The target is HAD hydrolase, family IA, variant 3, from Oribacterium.

Target sequence: MIKGVIFDIDGTLLDSMPLWNHLGERYLQKLGFTEEETEGLSQRISTMPFAEGIHYIKKEYSLDIAEERIREQLQEMIAGAYRDEIALKAGAKEYLQFLKERGIPCILATAGDASLATAALKRLKVWEEFQGLLLCEDFKTSKQEAKIYFFAMERLSLSRPEEVLVCEDVLHAVKSAKQAGFQVCGILDEANREDWEKIQKMADLTAKDFYELVCYS

Starting nanobody, numbered sequentially rather than by an antibody scheme: QVQLQESGGGLVQAGGSLRLSCAASGRINSNYIMAWFRQTPGKEREFVAAIDLSVGATLYADSVKGRLTISRGNAKNTVSLQMNVLKPDDTAVYYCAAKDQSNVKGPVYWGQGTQVTVSS

A model of the two together, with the target as the first chain:
Amino acid sequence: MIKGVIFDIDGTLLDSMPLWNHLGERYLQKLGFTEEETEGLSQRISTMPFAEGIHYIKKEYSLDIAEERIREQLQEMIAGAYRDEIALKAGAKEYLQFLKERGIPCILATAGDASLATAALKRLKVWEEFQGLLLCEDFKTSKQEAKIYFFAMERLSLSRPEEVLVCEDVLHAVKSAKQAGFQVCGILDEANREDWEKIQKMADLTAKDFYELVCYS
Amino acid sequence: QVQLQESGGGLVQAGGSLRLSCAASGRINSNYIMAWFRQTPGKEREFVAAIDLSVGATLYADSVKGRLTISRGNAKNTVSLQMNVLKPDDTAVYYCAAKDQSNVKGPVYWGQGTQVTVSS
Repeated sequence: MIKGVIFDIDGTLLDSMPLWNHLGERYLQKLGFTEEETEGLSQRISTMPFAEGIHYIKKEYSLDIAEERIREQLQEMIAGAYRDEIALKAGAKEYLQFLKERGIPCILATAGDASLATAALKRLKVWEEFQGLLLCEDFKTSKQEAKIYFFAMERLSLSRPEEVLVCEDVLHAVKSAKQAGFQVCGILDEANREDWEKIQKMADLTAKDFYELVCYS
Repeated sequence: QVQLQESGGGLVQAGGSLRLSCAASGRINSNYIMAWFRQTPGKEREFVAAIDLSVGATLYADSVKGRLTISRGNAKNTVSLQMNVLKPDDTAVYYCAAKDQSNVKGPVYWGQGTQVTVSS
């Protein structure tokens, strides 16, 4: 019996991955570059650290803007999207209410930016449904290991991983949570399409949206 | 080991009402969630509504909220779907489903389906 749920945020509860996956292109198009001029950029920079991607964009597009300023403008664009635009995945709000009515507590675990996530979840009026938010950085960990999920389970006052459901959208997080003995639901995101078959084989459940999660196996 | 039988489908005029019923037999207990899904030809099956048999918690797809109501039926191990203000878009085969929540990896049991047709 599931007695608690741990939610990832970006790509799981929030439909935020299009922003992150096309960030450079969106920035350049705001500066006046065409879709054709920015074609393929996301693929070229997808393996770069953030600072290196900024350097690449500045040089490739001959921007007369300091790299520090580019970073600031990207950060403002990101913050604006979380504050005003990013939506919940289909059925997420209803599923959270369903858990509440069943007396099942839930909590957030993220490797992302806690203040961005909090802003979005408050705007979407679901922030109060969670018992807290655990940030991987605060525990000096990553989702390559299960440490964050054990801390989250403890905060829910639970001690048995097999009674806790972890909802995740990325393969390495699904793997680490599953290997640690948690029940795992893989959530479809268009950004994880290439890994989807592997996620389906590894997770206990998968779902295209939170409506399916209720009865899907 | 769980068998589900839907009933109550049929033809109805737009704006009308129908009440679907699903009777479960076999080893159903309060750990089960029961649900309705629907499917039109050529499309994927879509979620309609669910109810937790232990506490009566309900969940609805956004497209049916306020028009369709899932509830426990009068008979033991029965759930109903009250369908009001029906639209042609509600035309589909409606399937009852059941899942034992104590067994996350266990199967979802499905009924045979009942046709609902909403004429304009």

Every structure and effect on binding below comes from a prediction model, so treat them as presumably reasonable guesses, not measurements.

The first mutant, D52->S in CDR2, underperforms the starting sequence in silico by a wide margin. The nanobody's D52 rests against the target's F98 and R102 and forms a salt bridge with that arginine. With serine, the model cannot place the nanobody reliably. Serine is shorter and neutral, so losing the charge pair is a likely cause. The starting design remains the parent sequence.

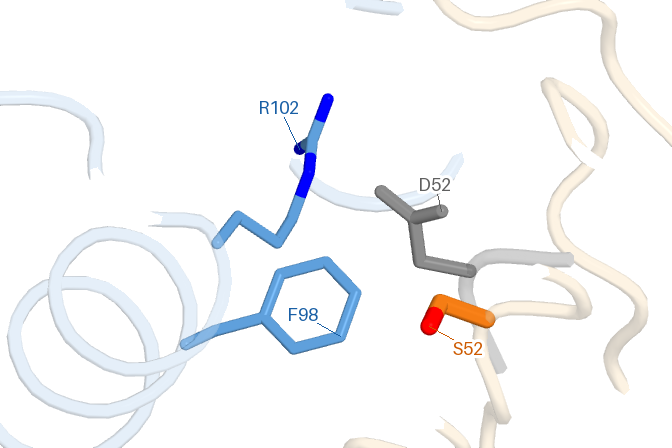
D52->S beside target F98 and R102, with the old side chain in gray, the new one in orange and target residues in blue. Dashes in these pictures mark polar contacts in a single prediction; a bond that most other predictions lack is treated as absent in the text.

I33->L, in CDR1, underperforms the parent sequence. Isoleucine touches the target's F98, while leucine keeps that contact and also reaches V214 and C215. The contacts alone don't explain the drop, but they do show that touching more of the target need not make a better design. I33 stays.

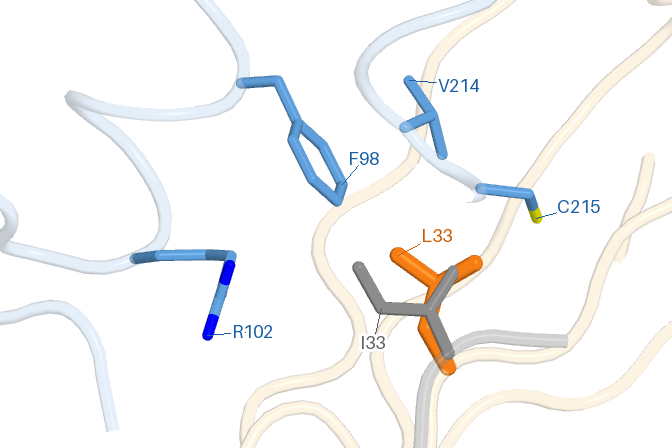
I33->L with target F98, R102, V214 and C215.

Next is V108->T in CDR3, which outperforms the parent sequence in silico. Valine lies against the target's Y216. Threonine instead sits against target C215 and hydrogen-bonds to its backbone, and the nanobody's K99 gains a contact with C215 too. Threonine has nearly the shape of valine, with a hydroxyl in place of a methyl, which plausibly suits the accessible backbone near the end of the target chain. This mutant becomes the parent sequence.

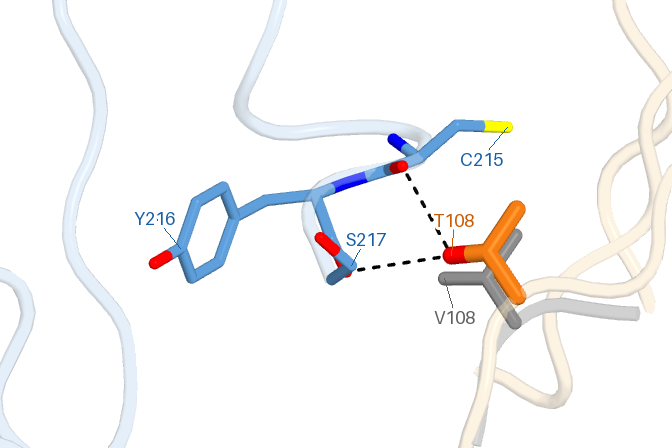
V108->T alongside target C215, Y216 and S217.

The combination V55->N + K99->W + T108->Y underperforms badly. In the parent sequence, CDR2's V55 leans on the target's R102, while K99 and T108 in CDR3 both meet target C215. The mutant has no dependable predicted pose. Large aromatics might crowd the target's tail and disrupt the threonine's hydrogen bond, and asparagine might be a poor substitute for nonpolar valine, but these effects can't be separated. None of the mutations is kept.

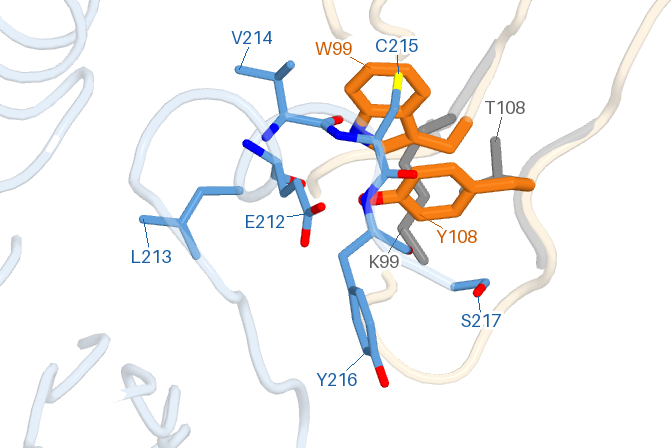
K99->W + T108->Y laid onto the parent's pose, with target residues E212 through S217.

With A57->V in CDR2, the design underperforms the parent sequence. Both alanine and valine touch the target's F98 and E101, so the differences lie with their neighbors. The nanobody's D52 loses contact with target F98, its V55 leaves target R102, and its T58 loses a backbone hydrogen bond to target E101. The branched side chain seems to prop the loop away from the helix. A57 is retained.

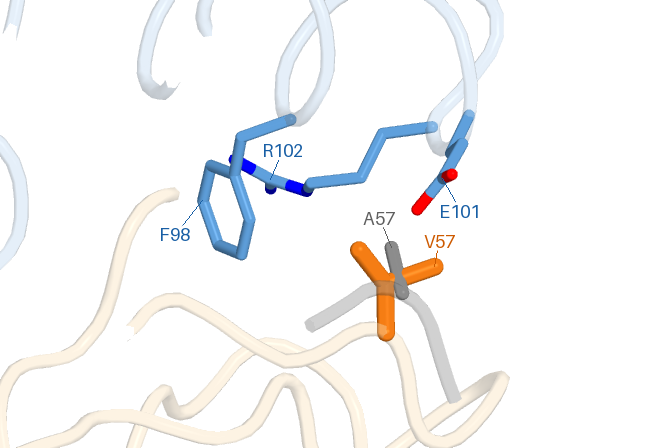
A57->V next to target F98, E101 and R102.

S102->A in CDR3 performs about level with the parent sequence. Either residue only grazes the target's M1, so the serine hydroxyl appears to contribute little in this setting. The mutation is not carried forward.

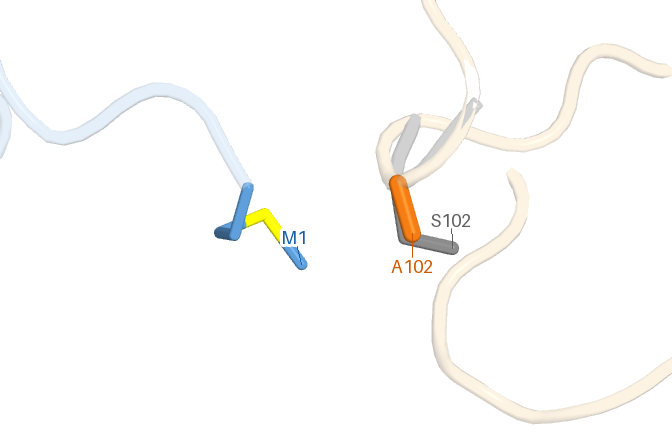
S102->A and the target's M1.

L59->I + Q101->E + K105->R, spanning CDR2 and CDR3, outperforms the parent sequence in silico. Isoleucine at 59 covers the same target residues as leucine: E94, F98 and V214. The nanobody's Q101, which in the parent sequence hydrogen-bonds to the backbone of target V214, becomes a glutamate that touches target M1 and forms a salt bridge with target R102. At 105, the parent's lysine simply rests against target D204, whereas arginine also forms a salt bridge with it, despite lying near the target's positive K178. Elsewhere, the nanobody's A57 picks up target R102, and its I33 loses target V214.

Better charge pairing is a reasonable interpretation, although no individual mutation can be given the credit. All three go into the new parent sequence.

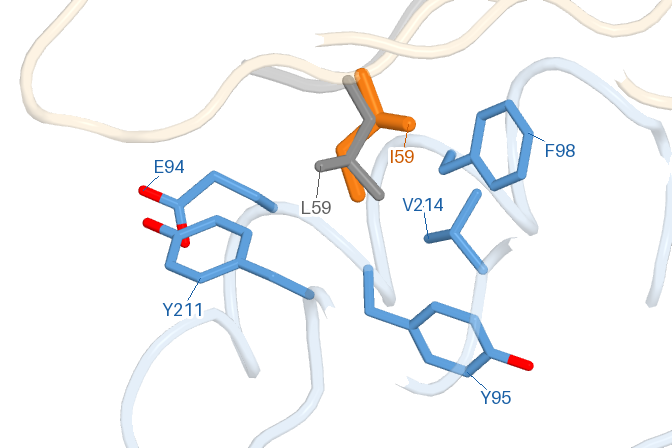
L59->I among target E94, Y95, F98, Y211 and V214.

I59->G + A97->I + T108->R heavily underperforms, and the model settles on no clear binding mode. Glycine removes the side chain that covers target E94, F98 and V214, and makes CDR2 more flexible. Arginine replaces the small threonine, which by now hydrogen-bonds to the backbone of target Y216. The nanobody's A97, at the base of CDR3, has no consistent target contact, so extra bulk there might act through the nanobody's own structure. Any of these could be responsible, and all are dropped.

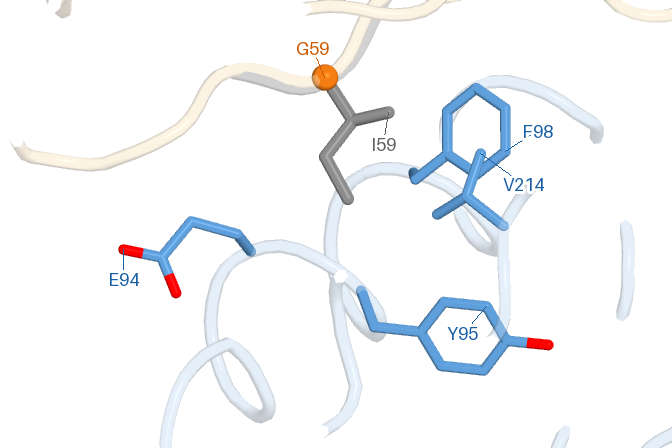
I59->G superimposed on the parent's pose, with target E94, Y95, F98 and V214.

Back in CDR2, D52->Y underperforms the parent sequence by a long way. Aspartate contacts target F98 and pairs with R102, while the tyrosine mutant yields no trustworthy complex. An aromatic ring might look attractive beside phenylalanine and arginine, but it gives up the negative charge and probably needs more room than the site offers. D52 stays.

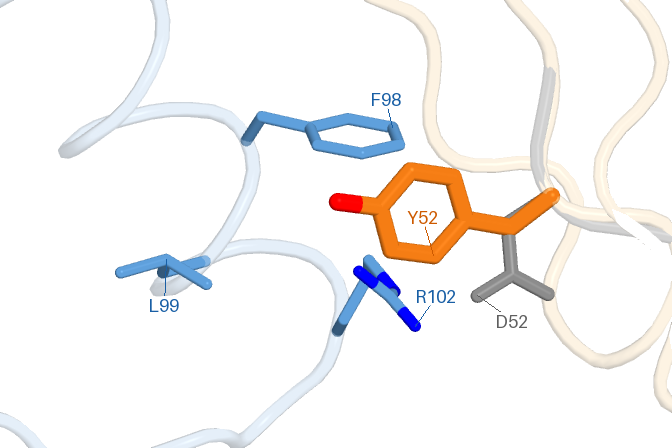
D52->Y placed on the parent's pose near target F98, L99 and R102.

The mutant A57->N also greatly underperforms in silico. In the parent sequence, this CDR2 methyl group tucks against target F98, E101 and R102. With asparagine, the predicted placement is too uncertain to read contacts from. Together with the valine result, this suggests a tight space, where a larger polar group may also pay for shedding its water. Alanine is kept.

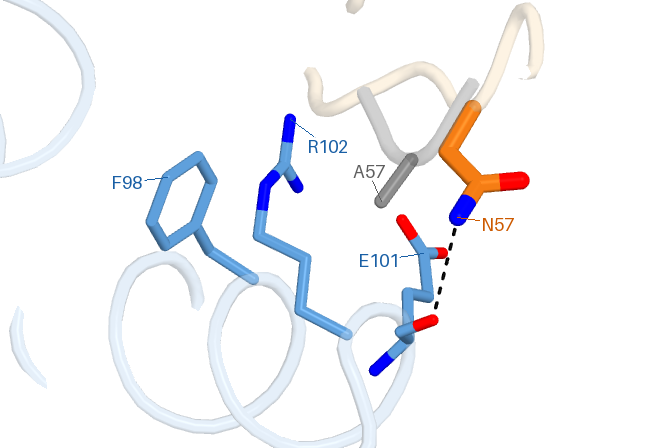
A57->N with target F98, E101 and R102.

For I33->Y in CDR1, the result is severe underperformance. Isoleucine makes a compact hydrophobic contact with target F98, and no convincing pose emerges with tyrosine. Its long, rigid ring and hydroxyl may simply not fit beside that phenylalanine. The parent sequence is unchanged.

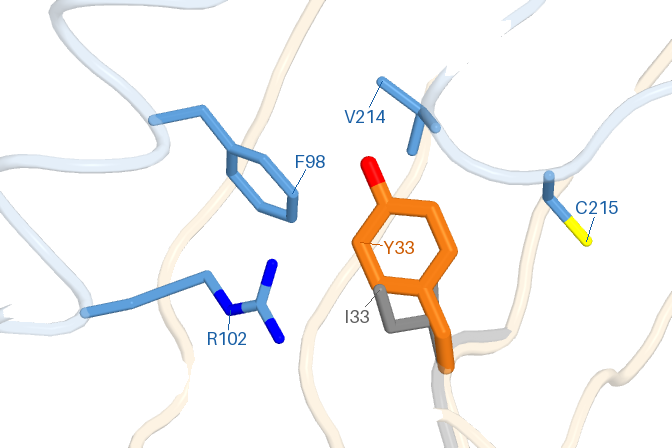
I33->Y overlaid on the parent's pose, with target F98, R102, V214 and C215.

I33->Y + A57->S + V104->L underperforms by a large margin. In the parent sequence, I33 and A57 both meet target F98, while CDR3's V104 sits in a separate patch formed by target I2, Q183 and L205. The mutant cannot be positioned with confidence. Since I33->Y does that much damage alone, this says little about serine at 57 or leucine at 104. None is adopted.

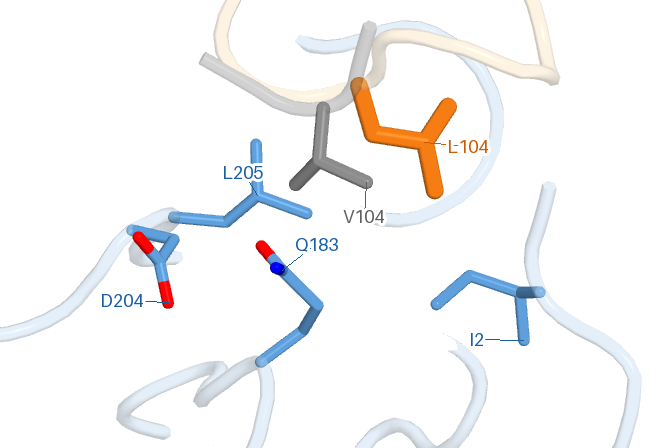
V104->L on the parent's pose, with target I2, Q183, D204 and L205.

P107->D, in CDR3, outperforms the parent sequence in silico. Neither proline nor aspartate holds a steady contact with the target. What changes is the arrangement around target M1: the nanobody's S102 gains a backbone-to-backbone hydrogen bond with it, while the nanobody's N31 and E101 stop touching it. Proline restricts the backbone, so replacing it may let CDR3 settle differently, though an effect of the added charge is also possible. The mutation joins the parent sequence.

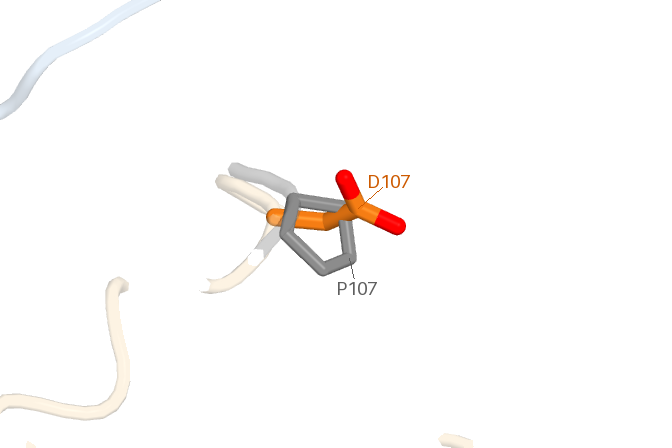
P107->D, with no target residue near enough to be drawn.

D52->I underperforms this parent sequence sharply. The aspartate's contacts with target F98 and R102 give way to a complex the model cannot define. Isoleucine could in principle offer the phenylalanine a hydrophobic surface, but it has nothing to pair with the arginine's charge, which is probably the greater need. D52 is retained.

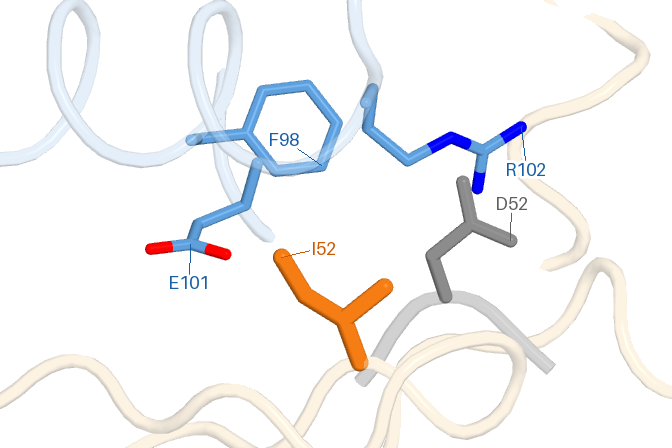
D52->I beside target F98, E101 and R102.

At the same CDR2 position, D52->Q underperforms drastically as well, again without a reliable pose. Glutamine can form hydrogen bonds, but it is longer than aspartate and cannot make the salt bridge to target R102. Small, aromatic, aliphatic and amide replacements have now all fared far worse. All are neutral, which points to the charge, perhaps together with aspartate's short reach. The parent sequence stands.

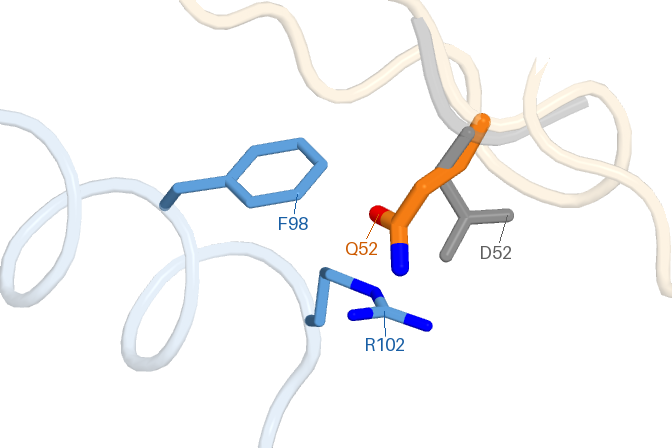
D52->Q mapped onto the parent's pose, with target F98 and R102.

I33->L + I59->V + S102->T, a mutation in each CDR, strongly underperforms in silico. In the parent sequence, I33 and I59 share target F98, with I59 also covering target E94 and V214, and S102 bonds through its backbone to target M1. The mutant's placement is unresolved. Valine may underfill the space at 59, or threonine's branching may disturb the CDR3 backbone, but the mutations could also be acting together. The set is discarded.

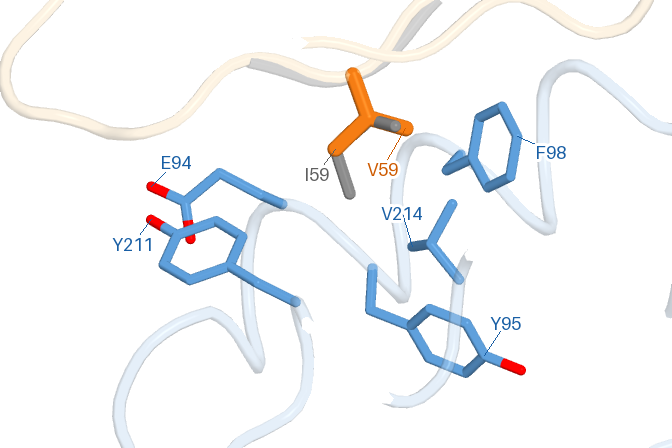
I59->V laid over the parent's pose, with target E94, Y95, F98, Y211 and V214.

I33->L on its own roughly matches the parent sequence. Leucine keeps the contact with target F98 and adds V214, with no clear benefit, so isoleucine stays. The same mutation underperforms in the starting design, so its effect appears to depend on the surrounding sequence. It is also unlikely to be the sole cause of the preceding mutant's large drop.

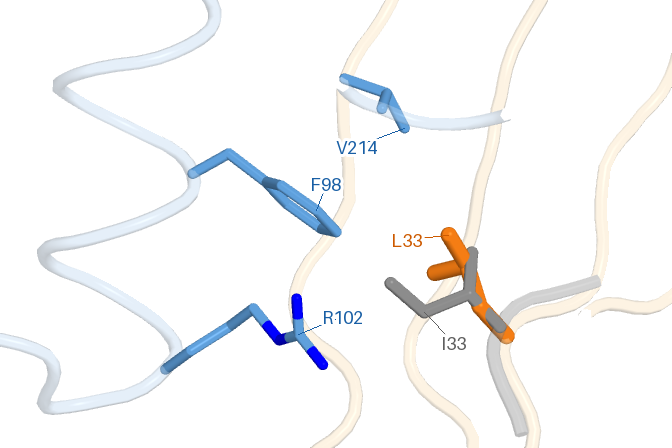
I33->L near target F98, R102 and V214.

The best design overall carries L59->I + Q101->E + K105->R + P107->D + V108->T. It far outperforms the starting nanobody in silico, and its interface is predicted with confidence.

Final sequence: QVQLQESGGGLVQAGGSLRLSCAASGRINSNYIMAWFRQTPGKEREFVAAIDLSVGATIYADSVKGRLTISRGNAKNTVSLQMNVLKPDDTAVYYCAAKDESNVRGDTYWGQGTQVTVSS

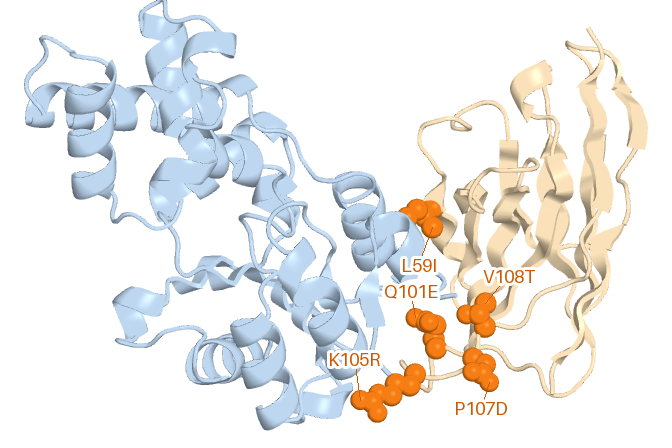
The final complex, with the target in pale blue, the nanobody in pale orange and side chains that differ from the start as orange spheres.

For this target, the predictions favor a snug hydrophobic fit over its helical residues F98, Y211 and V214 and the adjoining C215. The nanobody supplies that with medium aliphatic side chains at I33 and I59, a very small one at A57, and the framework aromatics F37 and F47. Next to this patch, the target's R102 is best served by acidic partners. The evidence is strongest for the nanobody's D52, with its E101 also pairing there.

Around that core, the favored design meets charges with opposite charges: nanobody R105 with target D204, E44 with target K208, and K65 with target E94. In CDR3, V104 covers the target's I2, Q183 and L205, while S102 and the small, polar T108 hydrogen-bond to backbone at the two ends of the target chain. Aspartate is preferred to proline at 107, even without a steady contact.

The predictions argue against neutral replacements for the nanobody's D52, larger residues such as valine or asparagine at 57, and tyrosine at 33. Shrinking 59 or putting a bulky residue at 108 also looks risky, although that evidence comes only from combined mutations.